# A nanobody against bacterial dihydrofolate reductase

The starting design was a nanobody that sat with its CDR3 between two helices of bacterial dihydrofolate reductase, an enzyme of folate metabolism. Its CDR1, CDR2 and framework touched the surrounding surface. None of the structures or outcomes described here was measured; all are computed predictions.

Target sequence: MTKISLIAAMANGRVIGKDNDMPWHMPADLKHFKSVTLGKPVVMGRKTFDSIGRPLPGRQNIVITRNSEWQHEGVLTAHSTEQALSLLKDAPEIMIIGGGHIYEQFLPLASHLYLTFIDLDVEGDTRFPDWTEVADWQETERQAHDSDDKNPHQYQFVTLKRQSK

Starting nanobody sequence: QVQLQESGGGLVEAGGSLRLSCLGSGLIESLDDIGWFRQAPGKEREFVASIDNIGGITNYADSVKGRFTISRDNAKNTVYLQMSSLKPEDTAVYYCAGTRYIKFSVWGQGTQVTVSS

Predicted starting complex, target first:
């Protein structure tokens, strides 16, 4: 059965972006993101892909867009959540990497959340959806870290698994 | 702040070679990936190549695979793009760019490469 996982880093208040950018610099989270996603299909919206600027290396890239004529070298295009899942039905796990609208579409279907909580107050125009309003979740892993010379904020890596009932 | 400055552009005959350099002011290690993009007249800017910080993972556009090589010298705060077997269609302004996280958000000013037939 294909595992549907969301992966996101957020500041306080579930802020994930401002002006199509992440309002922080946290190399430890990038390393975590690479570790969790490498070798797995990644699914994203077109705006997220445009800001990335190229397919993420070492991963199958799927972009969801309503534009039937949109295409890009190295990318599979889907025109709906349903089509993306159909294209990836044989994958053991698929990773939803954003943005906010795409997170909202996939959260009701997700079995796992890989969340990074960054202890930072920052203004944003995009937020991760409140997962507690969608389902009950069991925390299966938590790794807390202090700030350091390369990571200016405290952060936690948290894994949540959806409870059946 | 990190700033990127390209050099090494110029005029070269088809089939020739050119090496572009991207020098970072400050600590280039604060950028996770460094890449090259190019923009030909009347076209949108396109991805050329990138190199991962420390991990050595490289990526290339299909149009340059086998002809271009990206490399990184952290001791010199420099990323290189070695271009070989150049074609007139490689003519463009080449931009060095660096990522914060997975988005290219730090950009150089560009260097012109012109390949004559």
């Amino acid at each position: 059965m294909t595992k549907i996982s969301l992966i996101a880093a957020m500041a306080n208040g579930r802020v994930i972006g401002k002006d199509n950018d992440m309002p922080w610099h946290m190399p430890a989270d990038l390393k975590h993101f690479k570790s969790v996603t490498l070798g797995k299909p990644v699914v994203m919206g077109r705006k997220t892909f445009d800001s990335i600027g190229r397919p993420l290396p070492g991963r199958q890239n799927i972009v969801i867009t309503r534009n039937s004529e949109w295409q890009h070298e190295g990318v599979l295009t889907a025109h709906s959540t349903e089509q993306a899942l159909s294209l990836l039905k044989d994958a053991p796990e698929i990773m939803i990497i954003g943005g906010g609208h795409i997170y909202e579409q996939f959260l009701p279907l997700a079995s796992h959340l890989y969340l990074t909580f960054i202890d930072l107050d920052v203004e944003g125009d995009t937020r991760f959806p409140d997962w507690t309003e969608v389902a009950d979740w069991q925390e299966t892993e938590r790794q807390a870290h202090d700030s350091d010379d390369k990571n200016p904020h405290q952060y936690q890596f948290v894994t949540l698994k959806r409870q059946s009932k | 702040q990190v700033q990127l400055q390209e050099s090494g552009g110029g005029l070269v005959e088809a089939g020739g070679s050119l090496r572009l350099s991207c020098l970072g002011s400050g600590l280039i290690e604060s950028l996770d990936d460094i890449g090259w993009f190019r923009q030909a007249p009347g076209k949108e800017r396109e991805f050329v190549a990138s190199i991962d910080n420390i991990g050595g993972i490289t990526n290339y556009a299909d149009s340059v695979k086998g002809r271009f090589t990206i490399s990184r010298d952290n001791a010199k705060n420099t990323v290189y793009l070695q271009m070989s077997s150049l074609k007139p269609e490689d003519t463009a302004v080449y931009y060095c760019a660096g990522t914060r996280y997975i988005k290219f958000s730090v950009w150089g000013q560009g260097t012109q490469v012109t390949v004559s037939s």

Residues are numbered sequentially along each chain, not by an antibody scheme. In CDR3, Tyr101 lay against the target's Met22, Asp29, Leu30 and Phe33 and hydrogen-bonded to Asp29. Its neighbour Ile102 met the target's Phe33, Ile52 and Leu56, while Lys103 rested on target Ser51 and Phe104 on target Arg54. In CDR1, Ser30 made a backbone hydrogen bond to target His25, Asp32 touched target Leu30, and Asp33 formed salt bridges with target Lys34 and Arg54. Farther out, the nanobody's Phe47, Asn59 and Asp62 met the target's Arg54, Pro57 and Glu73, respectively.

Each mutant was made from the best design so far, called the baseline, and compared with it. Substitutions always refer to the nanobody.

## The CDR3 tip and the flanking loops

With Ile102Val, the complex was predicted to form less readily, and the starting design remained the baseline. Ile102 had filled a hydrophobic patch made by the target's Phe33, Ile52 and Leu56, with a backbone hydrogen bond to target Arg54. The valine mutant could not be placed reliably. Valine keeps the branch but is a carbon shorter, so it may have fallen short of filling the patch.

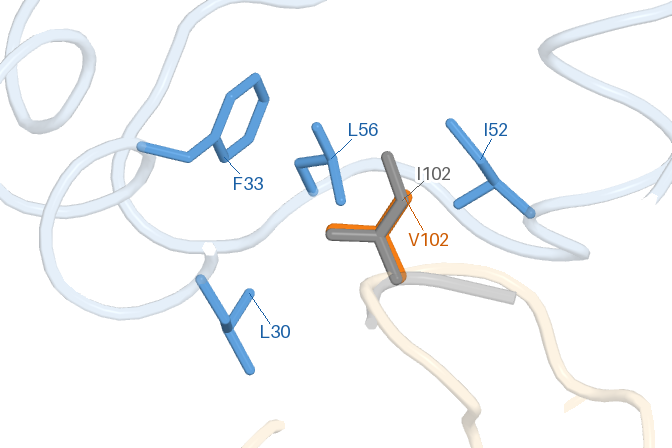
Ile102Val beside target Leu30, Phe33, Ile52 and Leu56, with the old side chain gray, the new one orange and target residues blue. The close-ups each come from a single predicted structure, whose polar contacts are dashed; the text goes by what most predictions agree on, which may be fewer bonds.

Next came Ile54Glu + Gly55Asp, and predicted affinity improved, so both were carried forward. Neither CDR2 position had held a steady contact before. Glu54 now formed a salt bridge with target Lys31, while Asp55 still had no regular partner. An acid within reach of a lysine is the natural explanation, although the substitutions were never separated.

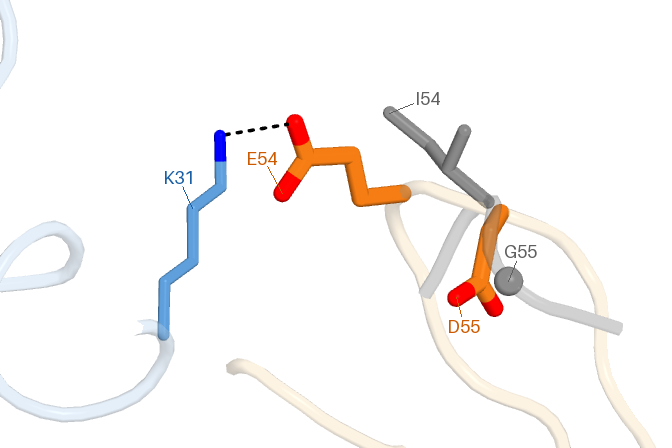
Ile54Glu + Gly55Asp, shown with target Lys31.

For Glu29Ser, modelled binding was on par with the baseline, and the substitution was not kept. Glutamate and serine alike only grazed target His25. Losing both length and charge made little difference, which suggests that this CDR1 side chain contributed little at that stage.

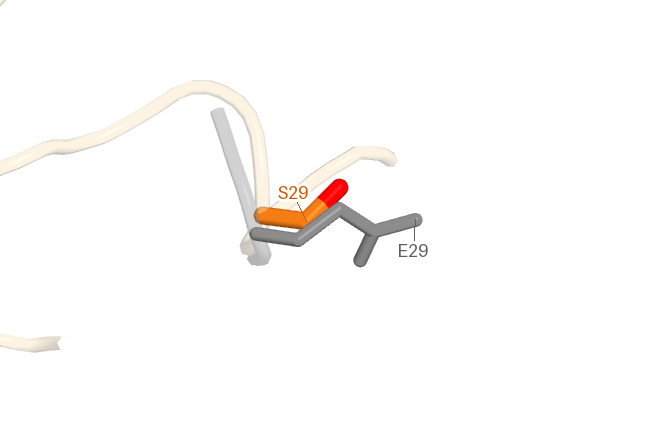
Glu29Ser, with no target residue close enough to be drawn.

Relative to the baseline, Tyr101Ile greatly weakened the predicted association. The tyrosine had combined packing against the target's Met22, Leu30 and Phe33 with a hydrogen bond to target Asp29, and without it no dependable pose emerged. Isoleucine is hydrophobic, but it has neither the long, flat ring nor the hydroxyl, and this site probably called for more than a greasy side chain.

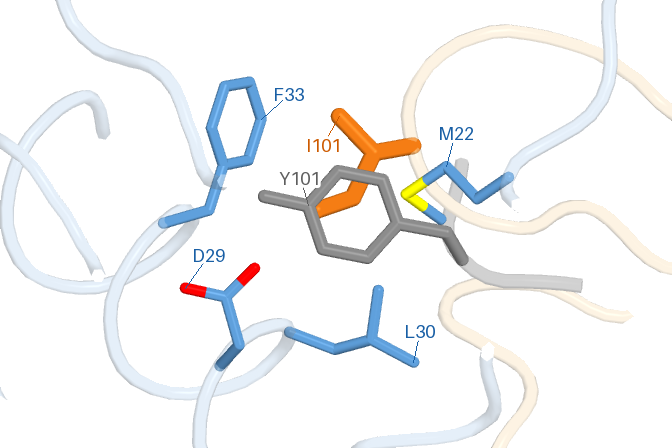
Tyr101Ile among target Met22, Asp29, Leu30 and Phe33.

## CDR1 against the Leu30 helix

Given Asp32Asn + Ser105Gly, the complex was expected to form less readily, and the pair was dropped. Asn32 leaned on target Leu30 just as the aspartate had, while Gly105 lost the serine's faint contact with target Asp21. These small differences do not explain much. Removing a negative charge near target Lys34, or loosening CDR3 with a glycine, could each have played a part.

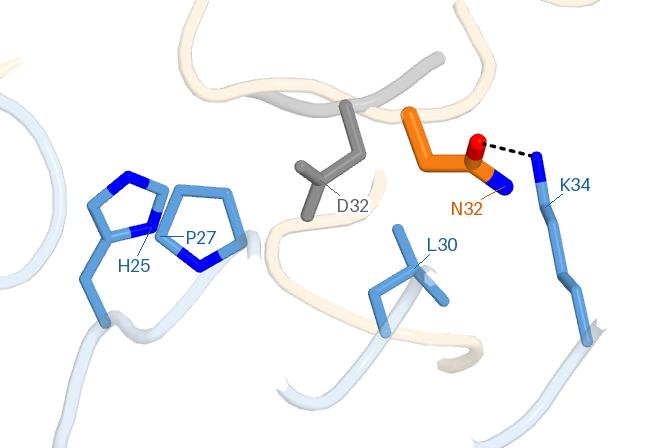
Asp32Asn near target His25, Pro27, Leu30 and Lys34.

The next mutant was Asp32Leu + Glu54Gln, and its predicted affinity fell sharply. In the baseline, Asp32 lay against target Leu30 and Glu54 paired with target Lys31; the mutant had no reliable binding mode. Leucine might seem a good partner for another leucine, but together these substitutions stripped negative charge from loops facing a lysine-bearing helix. That may have been the cost, though neither can be blamed alone.

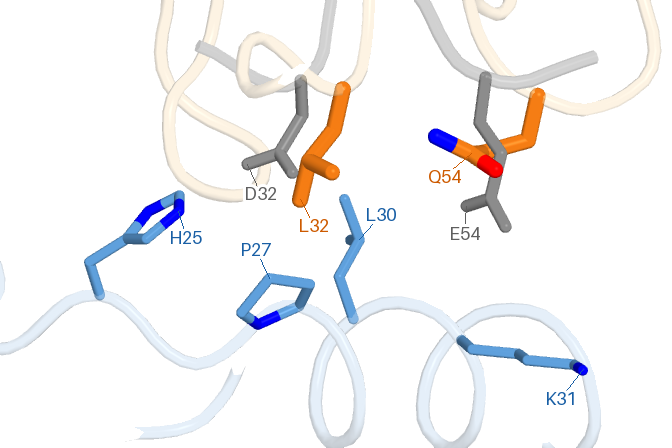
Asp32Leu + Glu54Gln, with target His25, Pro27, Leu30 and Lys31.

## The aromatic residues of CDR3

For Phe104Glu, computed binding was far weaker than that of the baseline. Phe104 had rested against target Arg54 while its main chain hydrogen-bonded to that of target Ser51. The glutamate mutant gave no trustworthy pose, despite the apparent opportunity to pair with the arginine. The position seemed to need a nonpolar ring more than a complementary charge.

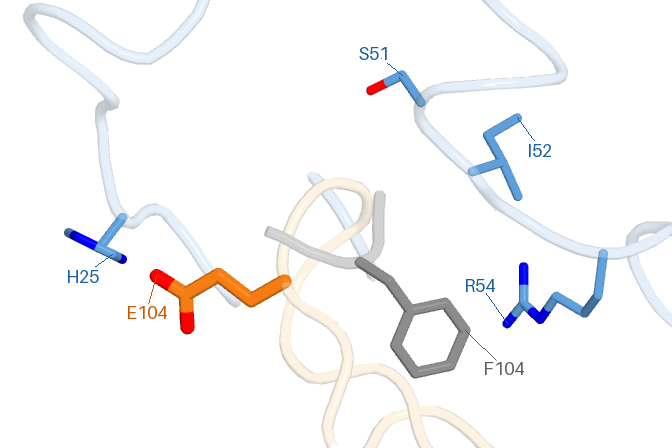
Phe104Glu with target His25, Ser51, Ile52 and Arg54.

Compared with the baseline, Tyr101Lys severely weakened the modelled association. In principle a lysine could have replaced the tyrosine's hydrogen bond to target Asp29 with a salt bridge, but the complex could not be modelled with confidence. A thin, flexible chain is probably a poor substitute for a ring among the target's Met22, Leu30 and Phe33, and burying its charge would be costly.

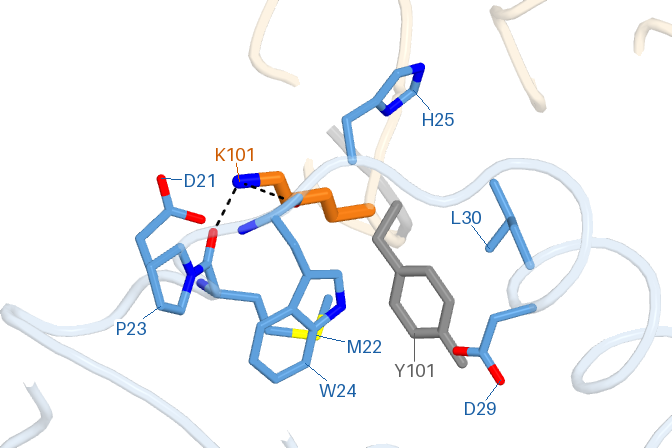
Tyr101Lys near target Asp21, Met22, Trp24, Asp29 and Leu30.

With Ser30Tyr + Phe104Trp, the complex was predicted to form far less readily. Ser30 had touched target His25 and made a backbone hydrogen bond to it, and Phe104 had lain by target Ser51 and Arg54. With both side chains enlarged, no convincing pose was found. Crowding is plausible, but it could have arisen at either position.

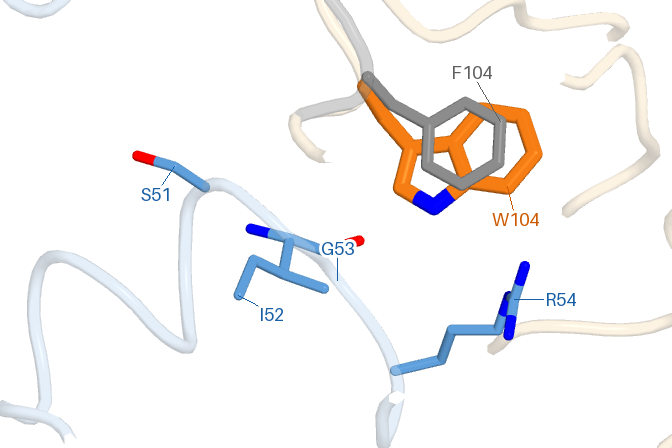
Phe104Trp beside target Ser51, Ile52, Gly53 and Arg54.

Then came Tyr101Glu, and expected affinity dropped steeply. Again the tyrosine's packing and hydrogen bond gave way to an uncertain pose. Glutamate would have put a negative charge in a largely hydrophobic site, next to target Asp29. Since aliphatic, basic and acidic replacements all fared badly, the simplest reading was that each lacked the tyrosine's shape and bonding ability.

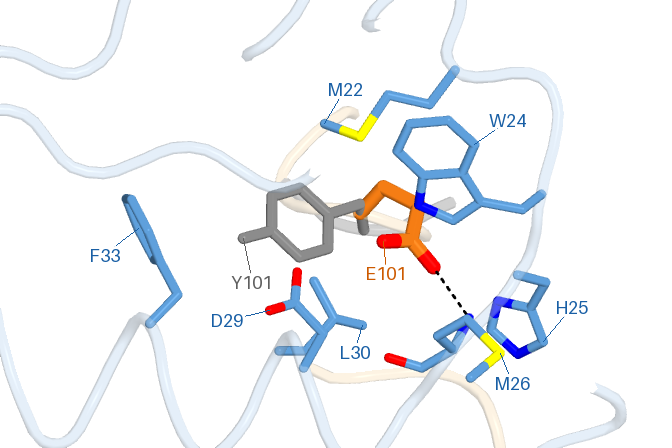
Tyr101Glu among target Met22, Trp24, Asp29, Leu30 and Phe33.

## The charged rim and the Asp21 loop

For Asp33Glu, predicted binding was stronger than that of the baseline, and this mutant took its place. Both acids formed a salt bridge with target Arg54, so no new partner accounted for the gain. The extra methylene may have let the carboxylate meet the arginine with better geometry.

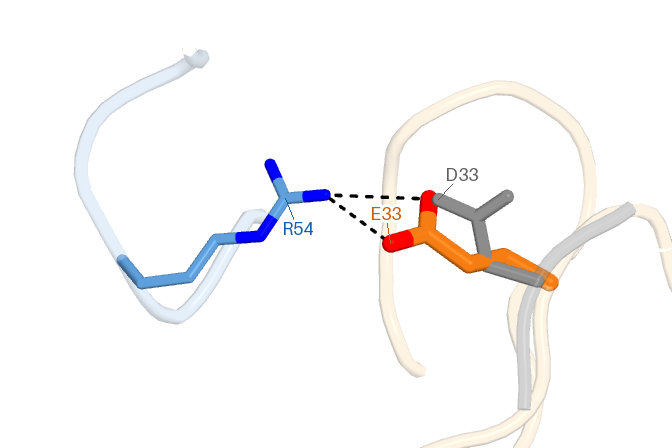
Asp33Glu with target Arg54.

Against that new baseline, Asp52Glu + Ser105Leu strengthened the computed association, and both were kept. Glu52 preserved the aspartate's salt bridge with target Lys34, while Leu105 settled against target Asp21, which the serine had only brushed. The gain came despite the loss of Ser30's backbone hydrogen bond to target His25 and Tyr101's hydrogen bond to target Asp29. A longer reach to the lysine, fuller packing on the loop, or both may have outweighed those losses.

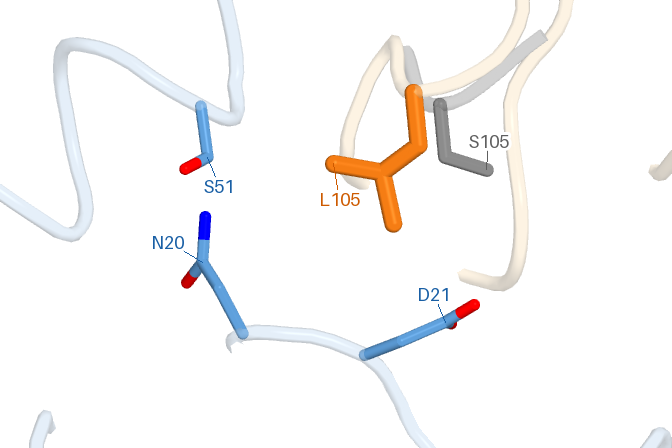
Ser105Leu beside target Asn20, Asp21 and Ser51.

With Ile102Leu + Leu105Arg, the complex was expected to form less readily, so the baseline stood. Leu102 kept the target's Phe33 and Leu56, exchanged target Ile52 for Leu30, and made a backbone hydrogen bond to target Arg54. Arg105 stayed against target Asp21, adding a salt bridge to it and a hydrogen bond to the backbone of target Asn20. Elsewhere, Tyr101 regained its bond to target Asp29 and Asp62 touched target Glu73, but the nanobody's Arg100 lost its own salt bridge with Asp21.

The new arginine may therefore have merely displaced an existing partner, or the leucine may have fitted the hydrophobic patch less well. Either way, the added polar contacts did not translate into a better prediction.

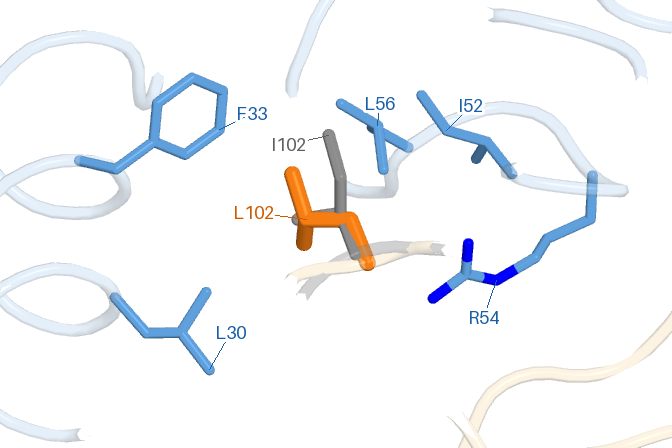
Ile102Leu among target Leu30, Phe33, Ile52, Arg54 and Leu56.

Phe104His followed, and modelled affinity worsened greatly. The histidine kept the main-chain hydrogen bond with target Ser51 and added a bond to the backbone of target Ile52, but lost the packing against target Arg54. Elsewhere, Ser30 and Arg100 gained contacts with target His25, and Tyr101 bonded to target Asp29, without rescuing the mutant. As with glutamate, a more polar side chain appeared unable to stand in for the phenyl ring.

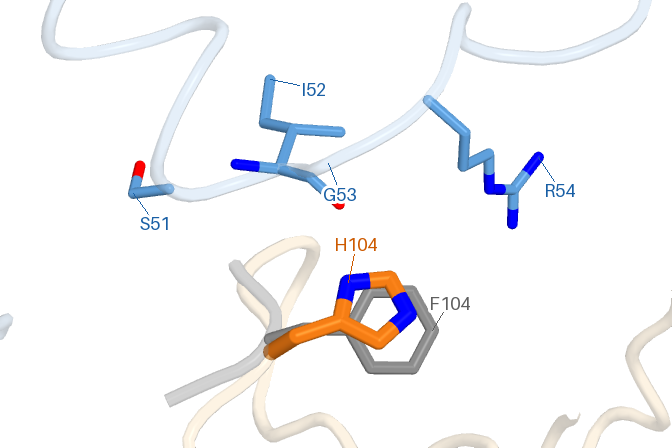
Phe104His beside target Ser51, Ile52, Gly53 and Arg54.

## Around the His25 loop

For Leu31Asn, predicted binding was weaker than that of the baseline, and the leucine stayed. Both side chains made only glancing contact with target His25, so the interface offered no clear explanation. The leucine may have helped to hold CDR1 in shape.

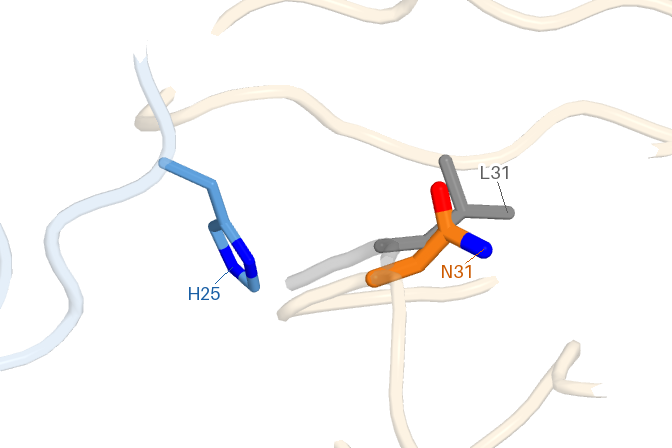
Leu31Asn near target His25.

Relative to the baseline, Ser30Arg strengthened the predicted association and was carried forward. The serine had by then been making only marginal contact with target His25, whereas the arginine lay against it and restored the backbone hydrogen bond. The nanobody's Glu29 also gained a backbone bond to His25, although Asp32 lost its hydrogen bond to that residue. Arg100 now packed against target Asp21 and bonded to the backbone of target Trp24. The long, flexible side chain seems to have helped seat both CDR1 and CDR3 along this loop.

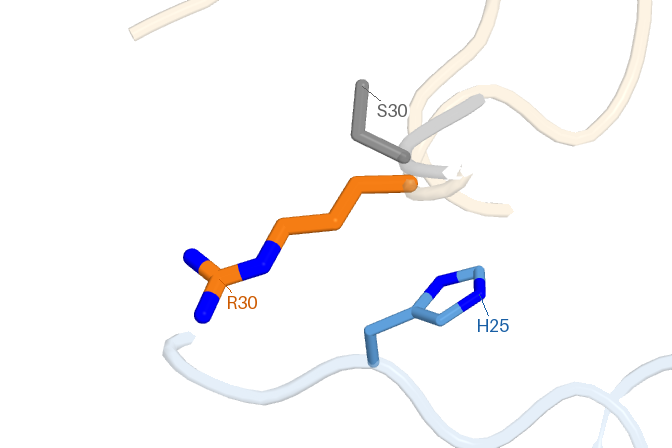
Ser30Arg with target His25.

With Arg100Asn, the complex was predicted to form far less readily. Arg100 had lain against target Asp21, formed a salt bridge with it, and hydrogen-bonded to the backbone of target Met22 and Trp24. The asparagine mutant could not be positioned with confidence. A short, neutral amide presumably could not span the acid and the backbone groups as a guanidinium could.

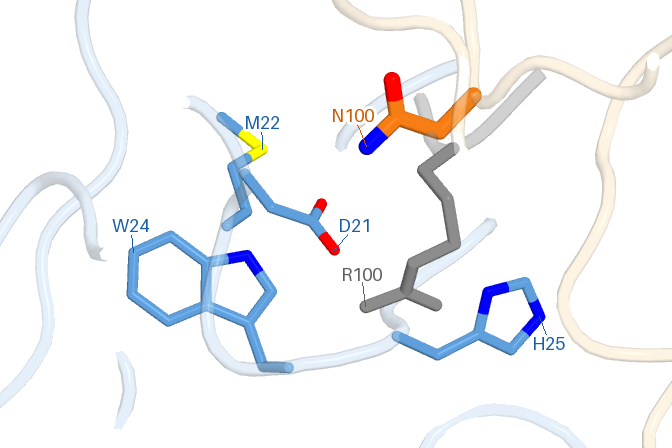
Arg100Asn laid onto the earlier design's pose, with target Asp21, Met22, Trp24 and His25.

The next pair was Asp32Glu + Leu105Ile, and computed affinity fell markedly. Glu32 still touched target Leu30 and Ile105 still touched target Asp21. Elsewhere, however, Glu29 lost its backbone hydrogen bond to target His25, and Lys103 lost a hydrogen bond to target Asn20. Either the longer acid or the shifted branch point may have nudged the nanobody off this loop, conservative as both substitutions looked.

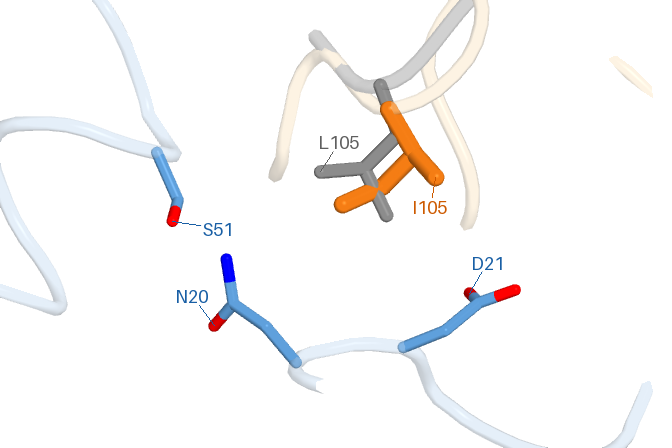
Leu105Ile beside target Asn20, Asp21 and Ser51.

## The complex as a whole

The best design was the baseline established by Ser30Arg, carrying Ser30Arg + Asp33Glu + Asp52Glu + Ile54Glu + Gly55Asp + Ser105Leu. It was predicted to bind far better than the starting nanobody, and its interface was modelled with confidence. In this complex Glu54 paired with target Lys150 instead of Lys31, and Tyr101 again hydrogen-bonded to target Asp29.

Final nanobody sequence: QVQLQESGGGLVEAGGSLRLSCLGSGLIERLDEIGWFRQAPGKEREFVASIENEDGITNYADSVKGRFTISRDNAKNTVYLQMSSLKPEDTAVYYCAGTRYIKFLVWGQGTQVTVSS

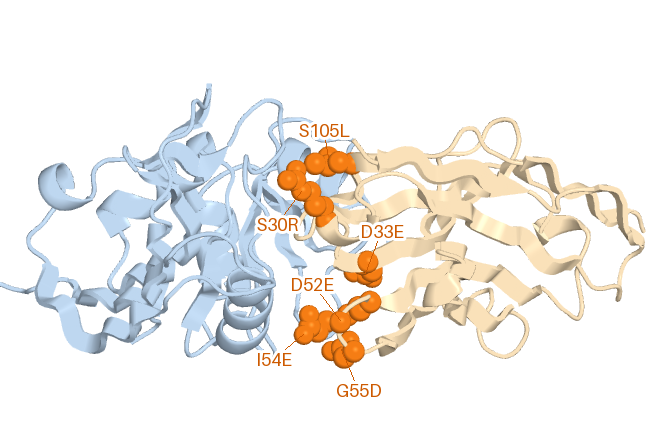
The whole final complex, with the target pale blue, the nanobody pale orange and the side chains that differ from the start as orange spheres.

## What this target wants from a binder

The predictions favored a closely fitted CDR3: tyrosine at 101 against the target's Met22, Asp29, Leu30 and Phe33, isoleucine at 102 on the target's Phe33, Ile52 and Leu56, and phenylalanine at 104 beside target Ser51. Along the target loop from Asn20 to His25, they favored arginine at nanobody positions 100 and 30, with Lys103 supplying further hydrogen bonds. Around the rim, they favored glutamates at 33, 52 and 54, facing the target's Arg54, Lys34 and a nearby lysine, respectively. The support for Glu52, Glu54 and Leu105 came only from paired substitutions, as did the case for keeping Asp32.

The changes to avoid, on these predictions, were shortening Ile102, replacing Tyr101 with an aliphatic or charged residue, putting a polar side chain at 104 or 31, and giving up the reach and charge of Arg100. Extra hydrogen bonds did not make up for a disturbed CDR3 core. The modelled gains came from leaving that core intact and lengthening the side chains around it.